# Changing a minibinder against flavodoxin

The target was flavodoxin from Bacillota.

Target sequence: MVEIVYWSGTGNTEAMASVIEKAVKDEGKEVECVCFENTDADSVAAHDVIIMGCPAMGAEVLEETVVQPFFDELKGKLSGKKVGLFGSYGWGTGEWMENWVAAVKEAGAVFIDPAVIVNGAPEDITDCTALGKAAAALA

Starting binder sequence: QKYTFEDFVRDVANGKLTEKDMLKYIKDNAEELRGKGIFKTREEFEKLTDKLLRKNGVTDEKEIEELIKLIQKQFYYVFNRD

All structures and binding effects described here, however believable, were computed and not measured.

Variant 1. Changing the starting binder from F to W at position 45, R to Y at 81 and D to Y at 82 gave an inferior score. No reliable pose emerged. Binder F45 had rested against target W91, while D82 had hydrogen-bonded throughout target S8 to T13, a network that bulky tyrosine probably could not reproduce. The starting design remained the template, the best design so far and the basis for the next changes.

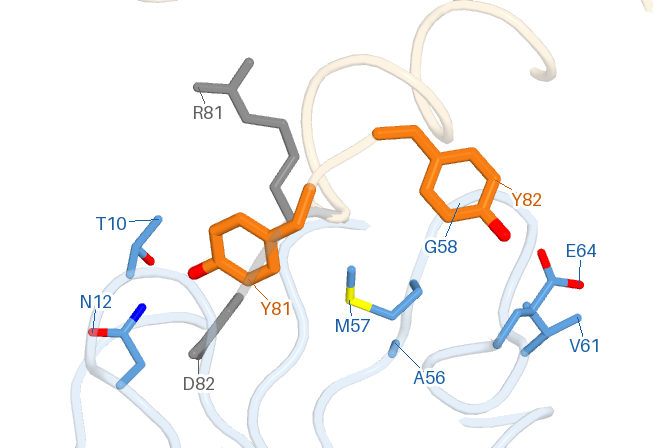
D to Y at 82 and R to Y at 81, overlaid on the earlier pose near target T10, N12 and M57, with old side chains gray, new ones orange and target residues blue. Each close-up shows one of several predicted models, with close polar atoms joined by dashes; the text follows the consensus of the predictions, so the two can differ.

Variant 2. With Y to F at position 77, the score was essentially unchanged. Neither ring, in the binder's fourth helix, touched the target consistently, so the hydroxyl appeared dispensable. The template stayed as it was.

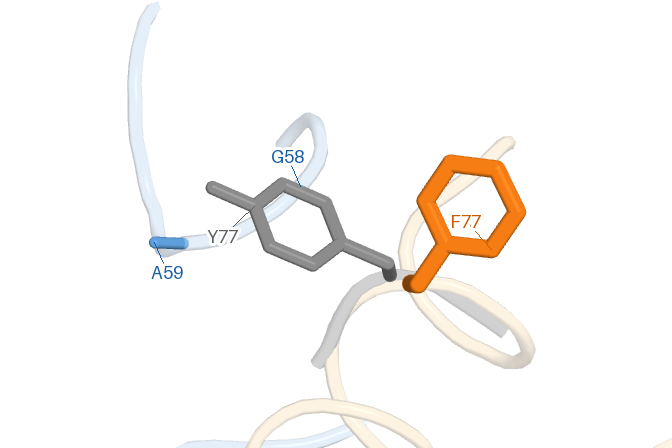
Y to F at 77, with target G58 and A59.

Variant 3. Combining R to I at position 42, F to Y at 45 and F to W at 79 proved superior by the score. In the third helix, binder I42 lay against target W91 and G92, where arginine had met W91 and T93, and Y45 kept its predecessor's contact with W91. The larger ring at 79 reached W91 as well as G90. Together they may have enclosed the target's tryptophan in a better nonpolar pocket. This became the template.

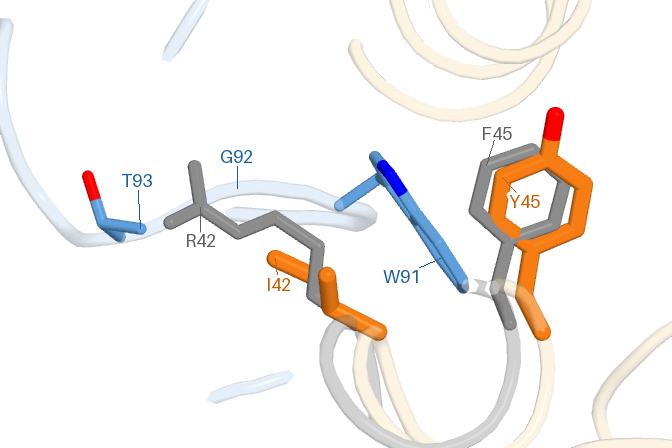
R to I at 42 and F to Y at 45, with target W91, G92 and T93.

Variant 4. The changes Y to L at position 45, F to L at 75 and R to L at 81 were far inferior by the score. The complex could not be modelled with confidence. Both binder rings had pressed on target W91, and shrinking them together may have loosened its pocket, although L81 could also have contributed. None was kept.

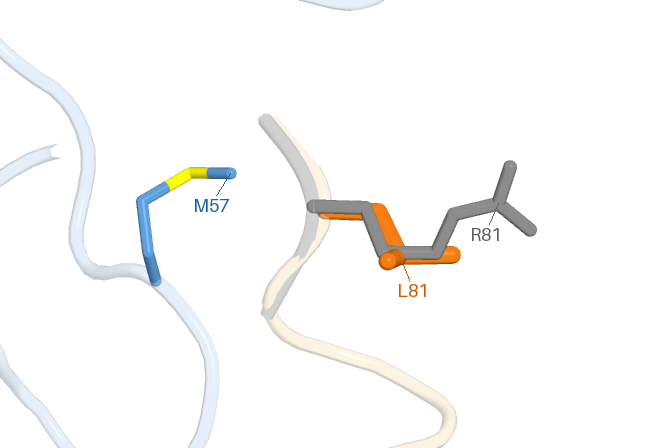
R to L at 81, beside target M57.

Variant 5. A single change, R to I at position 81, earned a superior score. Like arginine, isoleucine in the binder's terminal loop only grazed target G9, T10, A56 and M57. Binder D82 even lost its packing against S8 and a backbone hydrogen bond to T10, so the contacts did not explain the gain. I81 joined the template.

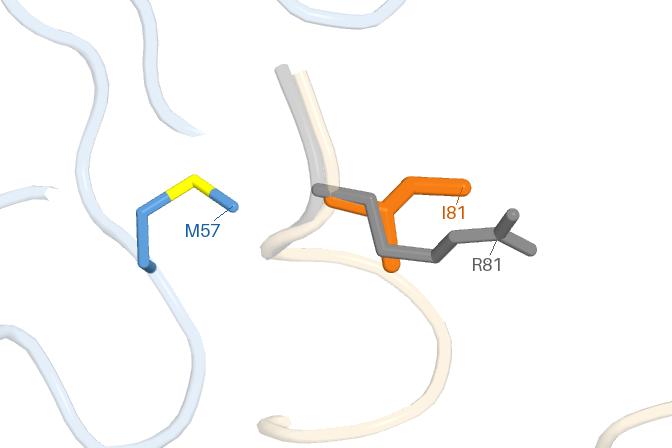
R to I at 81, beside target M57.

Variant 6. Pairing F to Y at position 75 with D to E at 82 produced a much inferior score. Binder Y75 still met target W91, but Y76 lost touch with G58. Aspartate had hydrogen-bonded across target S8 to T13, whereas glutamate bonded only with G9 and T10. Its charge was the same, so its extra length may have spoiled the fit, though the pairing left the cause uncertain. Both changes were dropped.

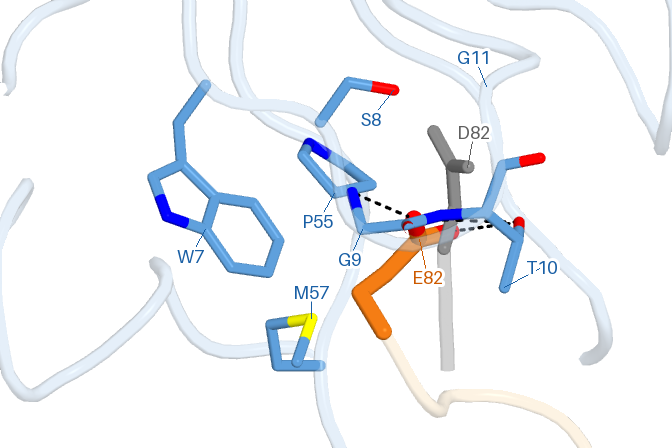
D to E at 82, with target W7 to G11, P55 and M57.

Variant 7. For F to I at position 39, F to I at 75 and Y to F at 77, the score was inferior. Both isoleucines kept contact with target W91, and F77 lay against G58, as Y77 did in this template. Binder R34 lost its packing on W91, and D82 rearranged its contacts with G9. The surroundings of W91 may have become less snug, and the template was retained.

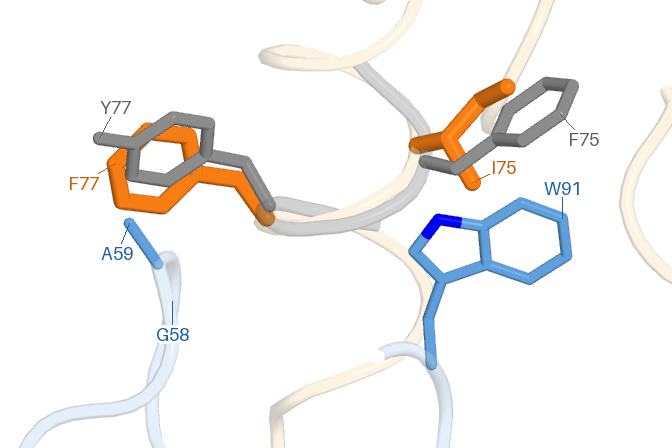
Y to F at 77 and F to I at 75, with target G58, A59 and W91.

Variant 8. On its own, F to I at position 75 was inferior by the score. Isoleucine still touched target W91, but binder R34 and Q72 stopped packing against that ring, with R34 now resting on G90. In this setting the smaller side chain seemed to unsettle its neighbours. The template kept F75.

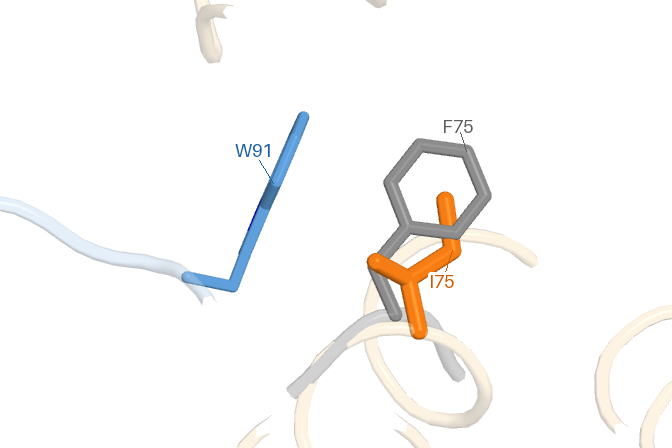
F to I at 75, against target W91.

Variant 9. An inferior score followed R to L at position 34. From the binder's second helix, arginine had hydrogen-bonded to target N119 and the backbone of G90 while packing on W91. Leucine preserved only the packing. Losing both polar links probably accounted for the decline, and R34 stayed.

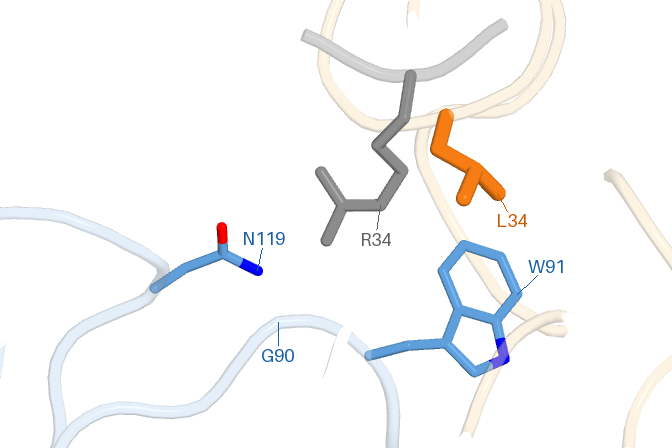
R to L at 34, with target G90, W91 and N119.

Variant 10. The change D to H at position 82 was far inferior by the score. Histidine merely brushed target W7, G9, T10 and M57, and all of the aspartate's hydrogen bonds vanished. Backbone NH groups in a loop can cradle a small anion, which a bulkier, largely neutral ring would imitate poorly. The template kept D82.

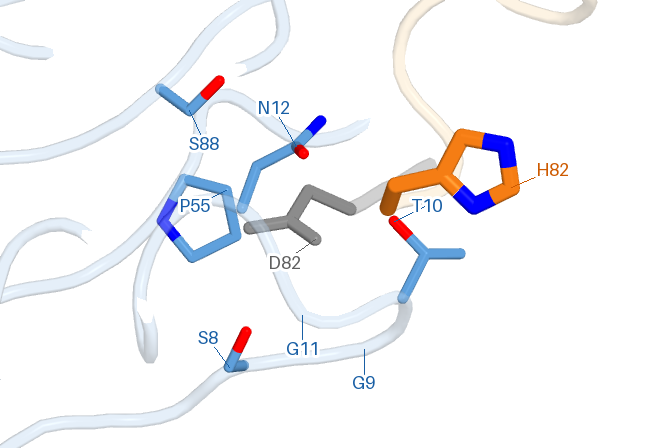
D to H at 82, with target S8 to N12, P55 and S88.

Variant 11. Together, R to F at position 34, W to K at 79 and D to T at 82 gave a greatly inferior score. No dependable pose was found. The changes removed the binder's hydrogen-bonding arginine, its ring against target G90 and W91, and its carboxylate at S8 to T13. Any of these losses could have mattered, and the variant was discarded.

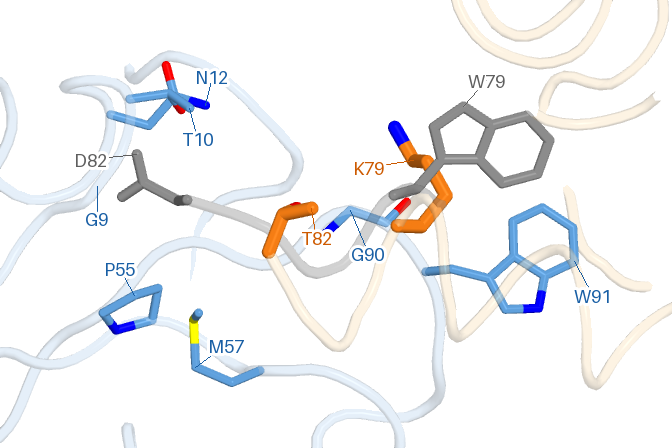
D to T at 82 and W to K at 79, overlaid on the earlier pose near target T10, N12, G90 and W91.

Variant 12. With Q to L at position 72 and I to L at 81, the score was far inferior. The binder's placement became uncertain. Its Q72 had both packed against target W91 and hydrogen-bonded to it, and a leucine side chain cannot form such a bond. That was a plausible cause, but L81 had also appeared in variant 4 and could not be excluded. Neither change was adopted.

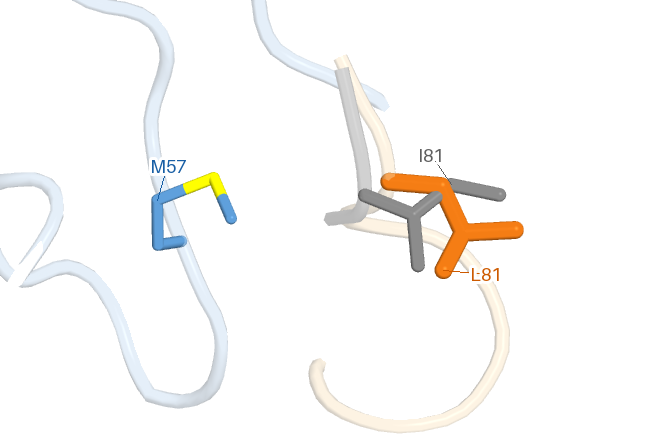
I to L at 81, beside target M57.

Variant 13. Changing I to L at position 42, Y to Q at 45 and F to E at 75 left the design much inferior by the score. No convincing complex formed in the model. All three original residues had lined the pocket for target W91, and replacing two rings with polar groups, one charged, probably made it less hospitable. The template stood.

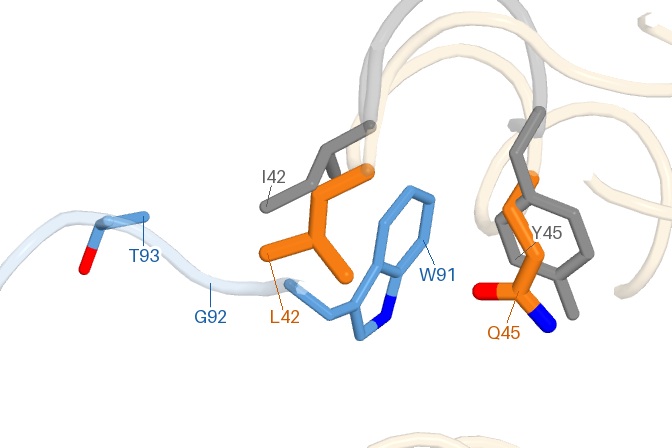
I to L at 42 and Y to Q at 45, with target W91, G92 and T93.

Variant 14. The score for Y to W at position 77 was inferior. Tryptophan met target G58, as tyrosine had, while binder D82 lost hydrogen bonds to T10, gained packing on S8 and altered its contacts with G9. The bigger ring may have nudged the binder's tail out of position. It was not kept.

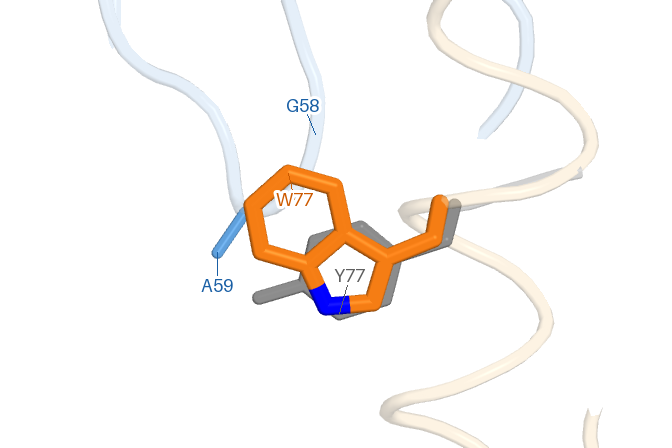
Y to W at 77, with target G58 and A59.

Variant 15. The combination of F to I at position 75, Y to F at 77 and V to G at 78 was superior by the score. Binder I75 stayed against target W91 and F77 reached A59 as well as G58, although R34 lost its G90 hydrogen bond and W91 packing. Neither valine nor glycine at 78 made lasting target contact. Since I75 alone had been inferior and F77 neutral on an earlier template, G78 may have helped the helix end settle, but it was never tested alone. All three entered the template.

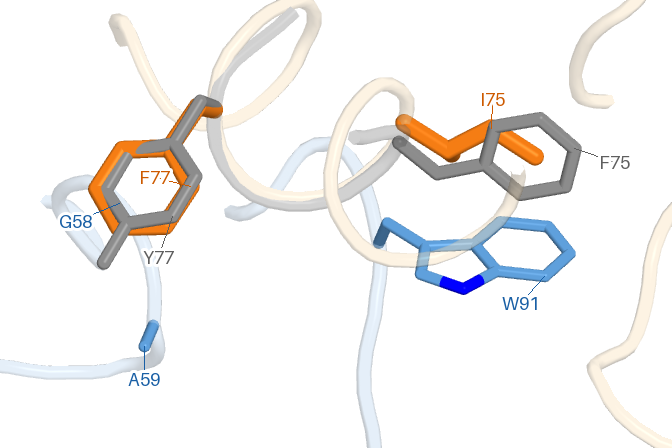
Y to F at 77 and F to I at 75, with target G58, A59 and W91.

Variant 16. A far inferior score came from R to A at position 34, F to K at 39 and I to Y at 75. The model offered no trustworthy pose. Alanine could not supply the arginine's bond to target N119, while lysine and tyrosine put polar groups where binder F39 and I75 had flanked W91. Their effects could not be separated, and the template was unchanged.

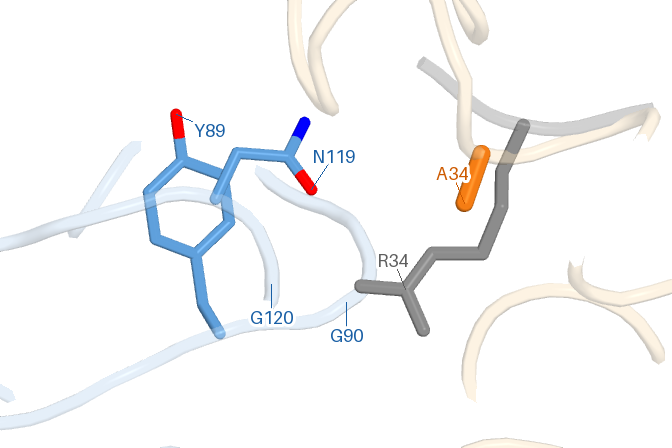
R to A at 34, overlaid on the earlier pose near target Y89, G90, N119 and G120.

Variant 17. With R to Q at position 34 and F to I at 39, the design was superior by the score. Binder Q34 gave up the link to target N119 but restored a hydrogen bond to the G90 backbone. In the neighbouring loop, I39 only skimmed W91, where phenylalanine had packed against it. Unlike leucine in variant 9, glutamine kept position 34 polar, which may have helped, though neither change was isolated. Both were carried forward.

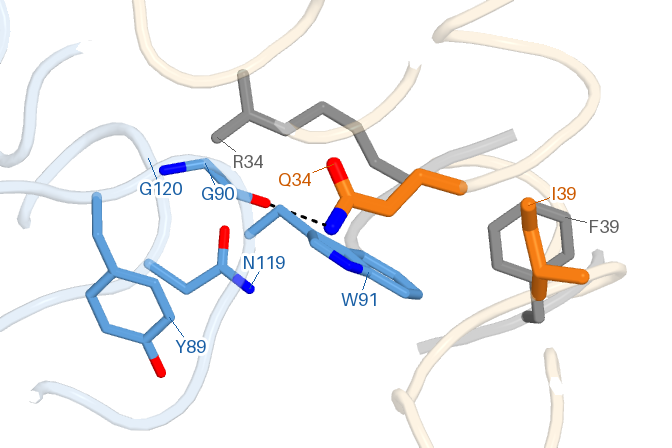
R to Q at 34 and F to I at 39, with target Y89, G90, W91, N119 and G120.

Variant 17 was the best design overall, far superior to the start by the score, and its interface was predicted with confidence.

Final binder sequence: QKYTFEDFVRDVANGKLTEKDMLKYIKDNAEELQGKGIIKTIEEYEKLTDKLLRKNGVTDEKEIEELIKLIQKQIYFGWNID

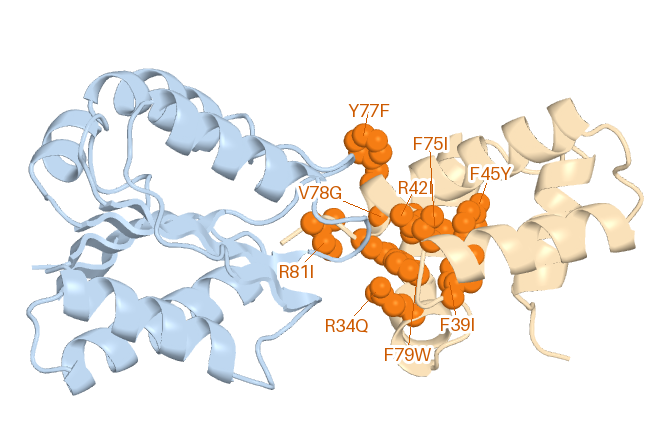
The final complex, with the target pale blue, the binder pale orange and side chains that differ from the start as orange spheres.

The predictions favored a binder that gripped two features of this flavodoxin. Target S8 to T13 called for a short carboxylate, binder D82, and every variant replacing it fared worse. Target W91 suited a largely nonpolar pocket built from binder I42, Y45, I75, Y76 and W79, with polar Q72 supplying a hydrogen bond. Isoleucine at 75 was favored only alongside F77 and G78.

Around these anchors, the predictions favored a hydrogen-bonding side chain at binder position 34 near target G90, a ring smaller than tryptophan at 77 beside G58 and A59, and isoleucine over arginine at 81. Binder N80, never varied, bonded to the backbone of target G58, G90 and W91. The computed results argued against a longer or bulkier residue at 82 and a nonpolar one at 34. Less firmly, because those changes came in groups, they also argued against losing Q72 or placing charges at 39, 75 or 79 around target W91.